# Antibody variants against the cytochrome c oxidase copper chaperone

This site on the eukaryotic cytochrome c oxidase copper chaperone poses a mixed chemical problem. Its loops expose hydrophobic side chains and free backbone groups beside a helix bearing charged residues, so a binder meets greasy and polar surfaces side by side. The binder here is an antibody Fv.

Target sequence: MVEAEAPIAGVSNEISTKPAVDEQGNPLKPCCACPETRKLRDDCVLFNGEENCQTYIEAHRACLTSYGFIV

Starting design: VH: EVQLVQSGAEVKKPGESLKISCKGSGYTFTSFWIGWVRQMPGKGLEWMGIIDPKYSDIRYSPSFQGQVTISADKSITTAYLQWSSLKASDTAMYYCARIPPRTARGEEMLWGQGTLVTVSS VL: DIVMTQTPLSSPVTLGQPASISCRSSQSLDPDDDNSQLSWLQQRPGQPPRLLIYEASSRASGVPDRFSGSGAGTDFTLKISRVEAEDVGVYYCMQDLLAPGTFGGGTKVEIK

Here is the predicted structure of the unmutated complex.
Amino acid sequence: MVEAEAPIAGVSNEISTKPAVDEQGNPLKPCCACPETRKLRDDCVLFNGEENCQTYIEAHRACLTSYGFIV
Amino acid sequence: EVQLVQSGAEVKKPGESLKISCKGSGYTFTSFWIGWVRQMPGKGLEWMGIIDPKYSDIRYSPSFQGQVTISADKSITTAYLQWSSLKASDTAMYYCARIPPRTARGEEMLWGQGTLVTVSS
Amino acid sequence: DIVMTQTPLSSPVTLGQPASISCRSSQSLDPDDDNSQLSWLQQRPGQPPRLLIYEASSRASGVPDRFSGSGAGTDFTLKISRVEAEDVGVYYCMQDLLAPGTFGGGTKVEIK
Repeated sequence: MVEAEAPIAGVSNEISTKPAVDEQGNPLKPCCACPETRKLRDDCVLFNGEENCQTYIEAHRACLTSYGFIV
Repeated sequence: EVQLVQSGAEVKKPGESLKISCKGSGYTFTSFWIGWVRQMPGKGLEWMGIIDPKYSDIRYSPSFQGQVTISADKSITTAYLQWSSLKASDTAMYYCARIPPRTARGEEMLWGQGTLVTVSS
Repeated sequence: DIVMTQTPLSSPVTLGQPASISCRSSQSLDPDDDNSQLSWLQQRPGQPPRLLIYEASSRASGVPDRFSGSGAGTDFTLKISRVEAEDVGVYYCMQDLLAPGTFGGGTKVEIK
């Protein structure tokens, strides 16, 4: 059973965007942000085809939007 | 026809609550972000925040974080902007805009007609 | 936040003459493999904003070819090759690389 880690209605409207910078303070680009979710998506698509990878595609999208990228 | 239609002008007193709407039609509502823009009298445009209605993912500009609530009801293709307690400084024109994500090839930003909100004693 | 700086604040122009508006961002608007995430908007008196240019240089539907955008990185320019009376209004640059976006301060184009 999932705990209330997911945002609650009134509190979820305050989600702040993570800074779009790497550990050195350099601007991140969409190509280079979220390498772990990108790898999982790319691996799934390679072995199973894109139509079978929606969960990984959405996870990578969610990671990108957490930095403020509009995807 | 693709369009965004906003609710009508509002005249309010300080301390009152308000919720204004932006209804999208003629397109797949969940395929676009919706944003709200404030234009104070005689001033420029400023983003208040945006929402992805598909996931209820909301991003506020720092100046508006905690000052307004953005929401959407995808079953009636409508986005909302609301205040719990209006101030006279909230007097402005408010626009909604449809924002294409980077993956939406060939689609354009589109603007609503505006909702004038007047807050005065 | 990405700061957008527009110049000039006002651009009075003789009908039929060119106008040029500059926009500078505090950081690059170039994503990895796509065009710059920079748009130009027009707001005629008493009207909502209208998209003119997206991705720095692509004209939106119904926009006359006398409007052109150029630039990349942090420096962008909107040009109107021959200003017409209907072009009076305020022009804004806008970044949409990082949500929710940022507008420049606006440039008023008017006929002198």

Binder residues carry H: for the heavy chain or L: for the light chain, and target residues have no prefix. Numbering is sequential along each chain. All structures and outcomes here are computed predictions, untested by experiment.

In the starting model, H:W33, H:I50, H:I99, H:P101 and L:A99 surround I70, near the target's C-terminus. CDR-L1 lies against P30 and C31, while CDR-H2 meets the helix at R61 and T65. Each mutant is made from, and compared with, the best design so far.

## 1. H:R102L

Mutant H:R102L; predicted target binding greatly enhanced. In CDR-H3, the arginine rests against P30 and shares a backbone hydrogen bond with I70. Leucine keeps both and also reaches V71, while L:L97 gains contact with P30. A compact hydrocarbon probably suits this nonpolar patch better than a long, charged side chain. The replacement is carried forward.

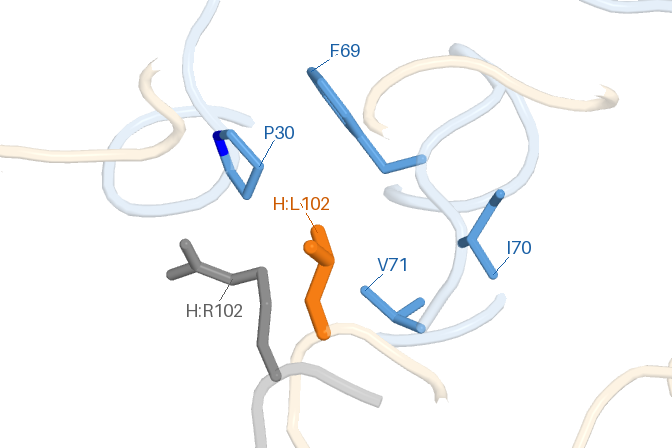
H:R102L beside P30, F69, I70 and V71, with the old side chain gray, the new one orange and target residues blue. Throughout, dashed lines are the polar contacts of just the one model drawn; the text goes by what most predictions agree on, which may be fewer bonds.

## 2. H:T103D/L:D32N/L:A99V

The H:T103D/L:D32N/L:A99V variant shows poorer predicted binding. Neither residue at H:103 has a steady target contact, L:N32 still touches C31, and L:V99 keeps its backbone bond to G68 while adding packing there. These contacts do not explain the decline, and no one replacement can be blamed.

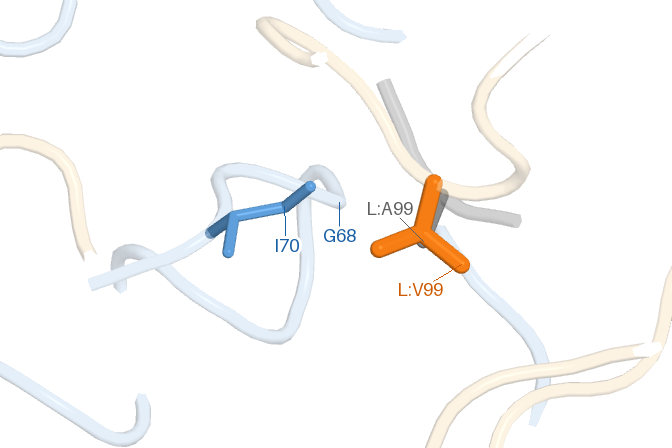
L:A99V beside G68 and I70.

## 3. H:P101N/L:P31L/L:A99V

In terms of binding the target, H:P101N/L:P31L/L:A99V is predicted to leave the binder on par with the best design so far. H:N101 touches I70 as well as V71, and L:L31 stays against P30. L:D33 gains a salt bridge to K29, but H:R59 loses its hydrogen bond to T17 and its packing against T65. Gains and losses may cancel, and the set is not kept.

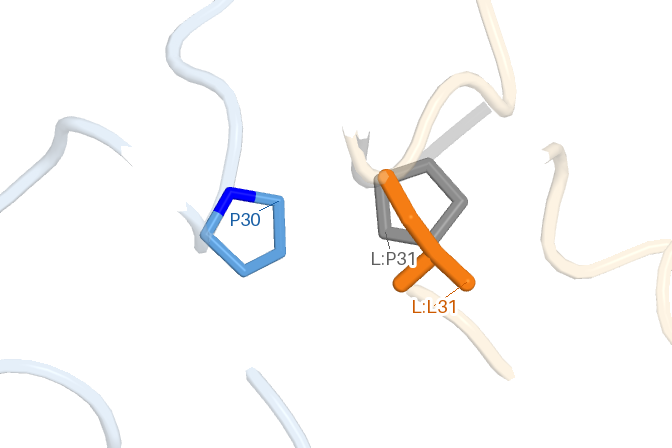
L:P31L beside P30.

## 4. H:P101Q

The H:P101Q variant loses much of its predicted affinity. Glutamine touches V71 as proline does, but neighbouring H:L102 trades P30 for F69. The longer side chain may disturb how CDR-H3 sits. Proline itself seems dispensable in some settings, since mutant 3 tolerates asparagine alongside other replacements.

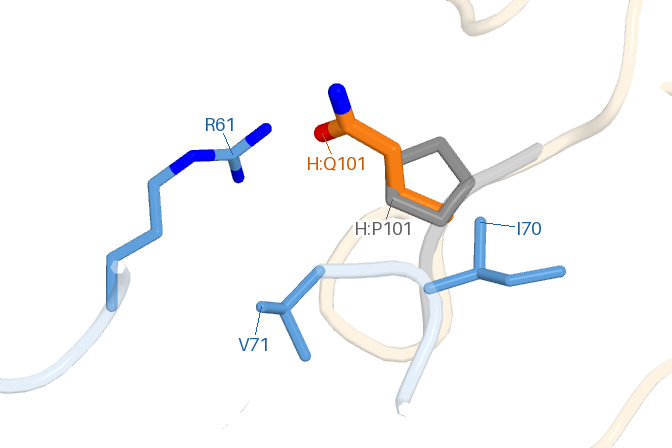
H:P101Q with R61, I70 and V71.

## 5. L:L97M

Mutant L:L97M; modelled target binding preserved. Leucine in CDR-L3 lies against P30 and F69, whereas methionine shows a backbone hydrogen bond to I70 without that packing. The position appears to accept either hydrophobic residue, and leucine stays.

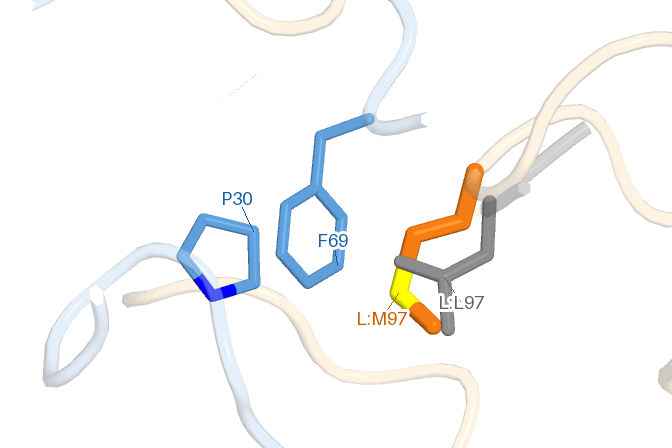
L:L97M beside P30 and F69.

## 6. L:P31L/L:D32N/L:D34G

The L:P31L/L:D32N/L:D34G variant shows poorer computed binding. The antibody shifts on the target, L:31 leaves P30 and only grazes K29, and L:L98 loses G68. L:N32 still meets C31, while L:34 has no lasting contact before or after. Removing two negative charges near K29 may contribute. L:D32N also occurs in mutant 2, but is not tested alone.

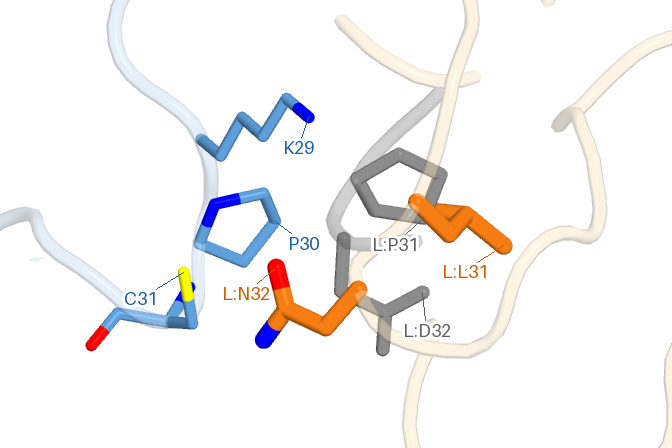
L:D32N and L:P31L with K29, P30 and C31.

## 7. L:P31V

For target binding, L:P31V is expected to make the binder superior to the best design so far. Valine keeps the contact with P30 and adds a backbone hydrogen bond to C31, although H:R59 loses its bond to T17. Removing the proline ring plausibly lets CDR-L1 settle more comfortably against this target loop. The replacement is carried forward.

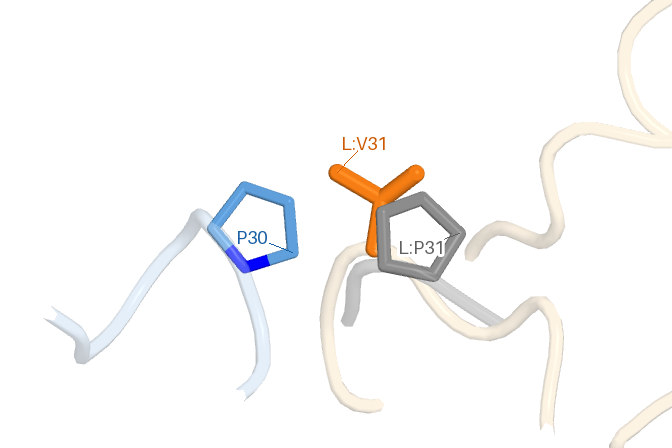
L:P31V beside P30.

## 8. H:I50V/L:V31W/L:A99Y

The H:I50V/L:V31W/L:A99Y variant loses predicted affinity. One carbon shorter than isoleucine, H:V50 no longer holds I70, and L:L97 loses a backbone bond to that residue. Both new aromatics retain their predecessors' contacts, with L:Y99 adding packing against G68. Looser enclosure of I70 or the added bulk could be responsible.

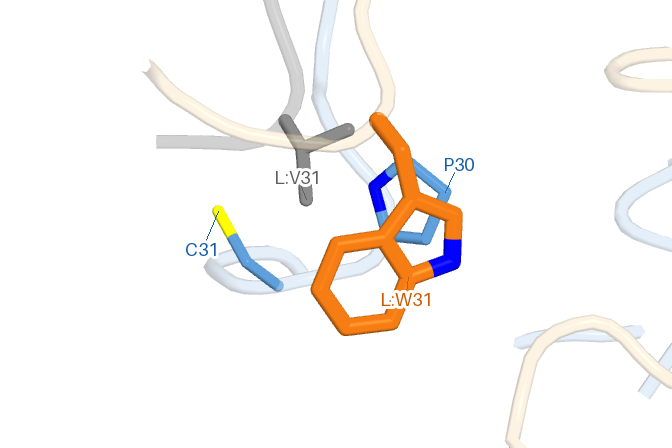
L:V31W beside P30 and C31.

## 9. H:I50W

Mutant H:I50W; predicted target binding sharply diminished. Isoleucine in CDR-H2 sits against I70, yet the larger tryptophan hardly reaches it. The broad, rigid ring probably cannot fit the same space, which suggests that hydrophobicity here needs a matching shape.

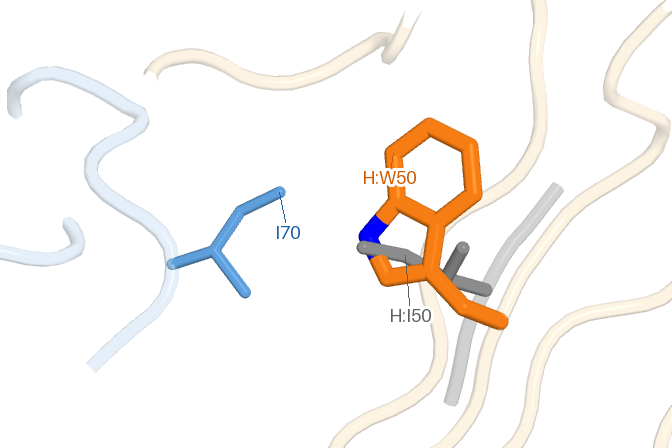
H:I50W beside I70.

## 10. H:L102I/H:A104S/L:V31P

The H:L102I/H:A104S/L:V31P variant shows poorer modelled binding. Isoleucine at H:102 loses leucine's contact with F69, and H:104 remains without a steady partner. Restoring proline undoes the favourable replacement of mutant 7 and likely contributes. However, L:P31 keeps the backbone bond to C31 here, so that bond alone is unlikely to explain valine's advantage.

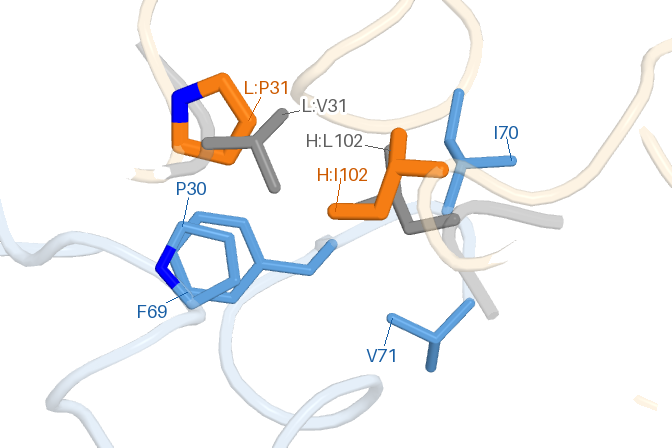
H:L102I and L:V31P with P30, F69, I70 and V71.

## 11. H:E107L

In predicted target binding, H:E107L leaves the binder level with the best design so far. Neither side chain at this CDR-H3 position engages the target steadily, which may be why losing the charge matters little. H:T103 picks up V71 without evident benefit, and glutamate stays.

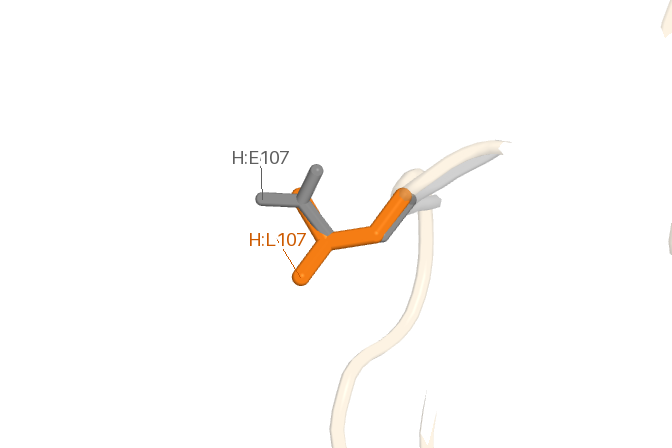
H:E107L, with no target residue near enough to draw.

## 12. H:I58T/L:Q37A/L:D96S

The H:I58T/L:Q37A/L:D96S variant gains predicted affinity. H:58 gives up a glancing contact with E14, L:37 has no stable contact either way, and L:96 still only brushes I70. Elsewhere, H:T103 gains V71 and H:L102 loses P30. The contacts offer no clear explanation, though removing a carboxylate near nonpolar I70 might help. All three replacements are carried forward, with none singled out for credit.

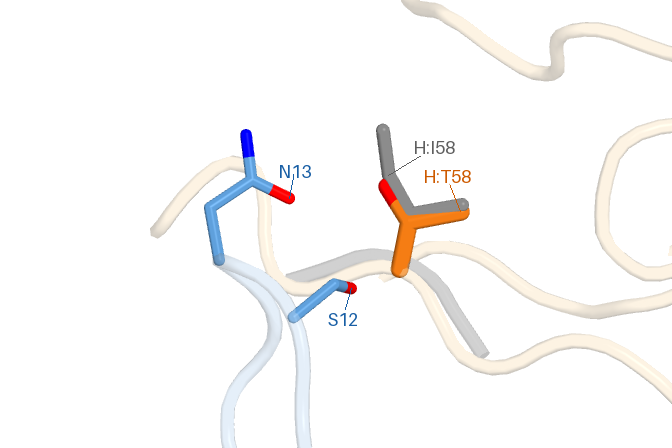
H:I58T with S12 and N13.

## 13. L:G101D

Mutant L:G101D; computed target binding greatly diminished. Glycine in CDR-L3 just reaches I70, while aspartate finds no steady partner. The antibody shifts, separating L:A99 from I70 and H:L102 from F69, and H:R59 loses its packing against T65. The position may lack room for a side chain or tolerate charge poorly.

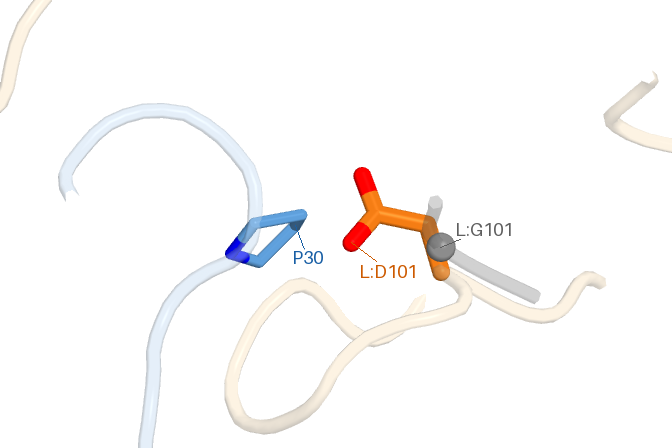
L:G101D with P30, the old binder laid onto the new pose.

## 14. L:S96R

The L:S96R variant shows essentially unchanged predicted binding. Serine and arginine both merely skim I70, so the larger side chain presumably finds space away from the interface. Serine stays.

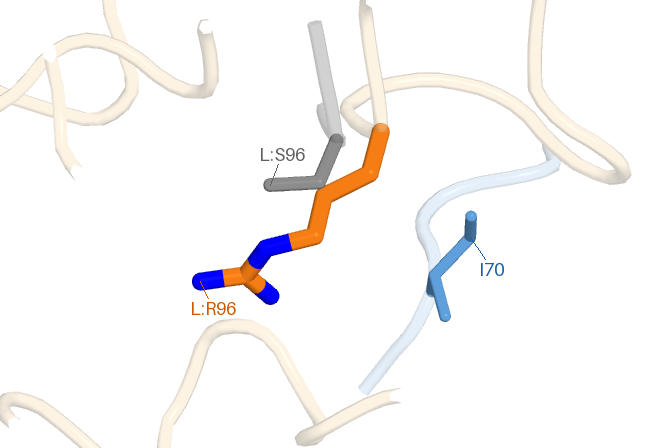
L:S96R beside I70.

## 15. H:Y55F/H:R59G/H:P100S

In terms of binding the target, H:Y55F/H:R59G/H:P100S is predicted to make the binder far inferior to the best design so far. Beforehand, H:Y55 hydrogen-bonds to E58 and H:R59 to the backbone of T65, while H:P100 has no steady contact. The mutant cannot be placed reliably on the target, so its contacts are unknown. Losing both hydrogen-bonding groups could release the helix, and serine could loosen CDR-H3, but these effects cannot be separated.

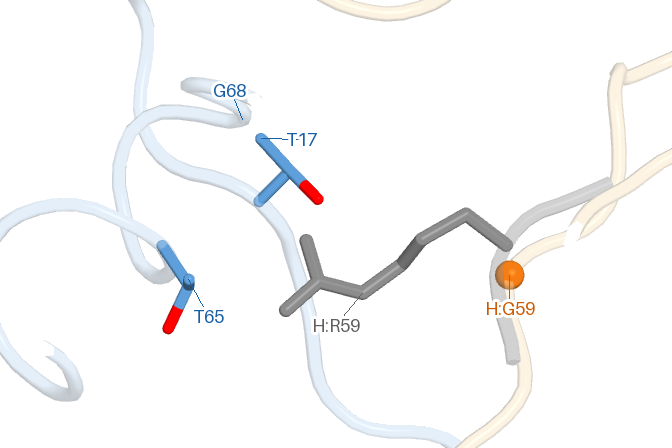
H:R59G with T17, T65 and G68, the variant laid onto the earlier design's pose.

## 16. H:K54V

The H:K54V variant keeps its predicted affinity. Lysine's faint contact with Q54 disappears, H:D57 loses a salt bridge to R61, and H:R59 gains a hydrogen bond to T17. This CDR-H2 position seems peripheral, and the replacement is not kept.

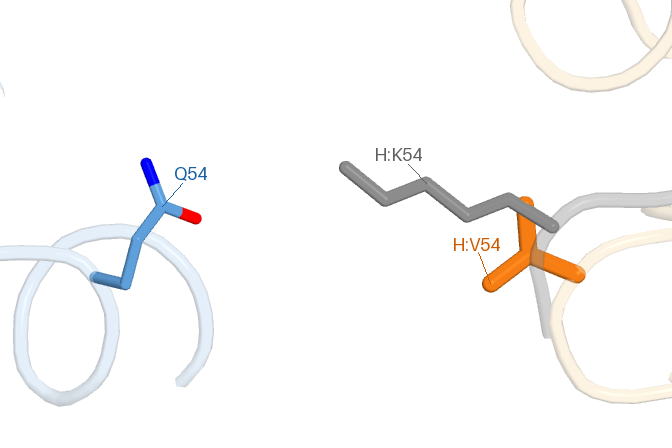
H:K54V beside Q54.

## 17. H:I50R

Mutant H:I50R; modelled target binding severely diminished. Arginine still lies against I70, but L:A99 loses that residue and H:L102 loses F69. A long, charged side chain is probably costly to bury here and disrupts the surrounding hydrophobic packing.

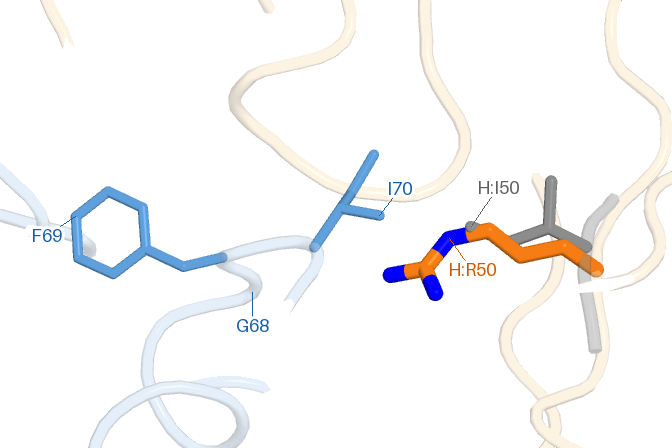
H:I50R with G68, F69 and I70.

## 18. H:K54N

The H:K54N variant shows about the same predicted binding. Like valine, asparagine drops the marginal contact with Q54, again suggesting that this side chain contributes little. Lysine stays.

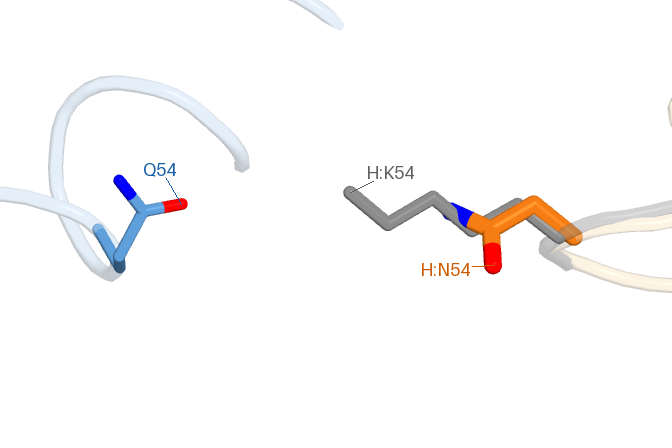
H:K54N beside Q54.

## The final design and the target's preferences

The best design overall is mutant 12, which carries H:I58T/H:R102L/L:P31V/L:Q37A/L:D96S. It is predicted to bind far better than the start, and its interface is modelled with confidence.

Final design: VH: EVQLVQSGAEVKKPGESLKISCKGSGYTFTSFWIGWVRQMPGKGLEWMGIIDPKYSDTRYSPSFQGQVTISADKSITTAYLQWSSLKASDTAMYYCARIPPLTARGEEMLWGQGTLVTVSS VL: DIVMTQTPLSSPVTLGQPASISCRSSQSLDVDDDNSALSWLQQRPGQPPRLLIYEASSRASGVPDRFSGSGAGTDFTLKISRVEAEDVGVYYCMQSLLAPGTFGGGTKVEIK

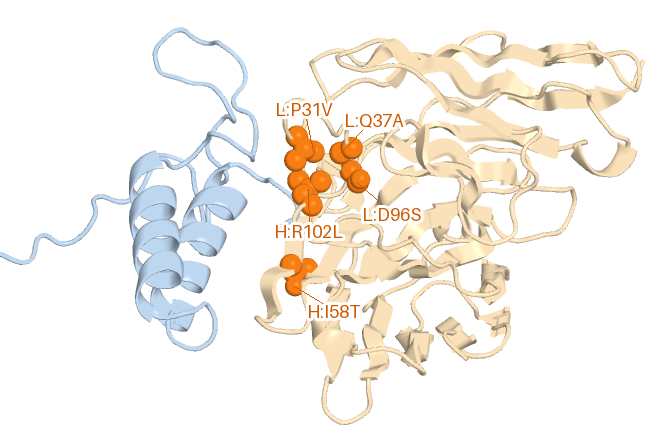
The whole final complex, with the target pale blue, the binder pale orange and side chains that differ from the start as orange spheres.

The predictions favour a close-fitting hydrophobic cradle for F69, I70 and V71. The clearest preferences are leucine at H:102 and isoleucine at H:50, supported by contacts from H:W33, H:P101, L:L97, L:L98 and L:A99. Backbone hydrogen bonds from H:L102 and L:L97 to I70, and from L:A99 to G68, align this stretch. Valine is favoured at L:31, against P30 and C31.

Along the helix, the favoured design keeps polar partners: acidic H:D52 and H:D57 for R61, the H:Y55 hydroxyl for E58, and H:R59 for the T65 backbone, although their individual contributions are untested. H:54, H:107 and L:96 appear more permissive.

The predictions argue against arginine at H:50 or H:102, tryptophan at H:50, glutamine at H:101 and aspartate in place of L:G101. Around the target's hydrophobic tail, they favour nonpolar side chains of matching size over added bulk or buried charge.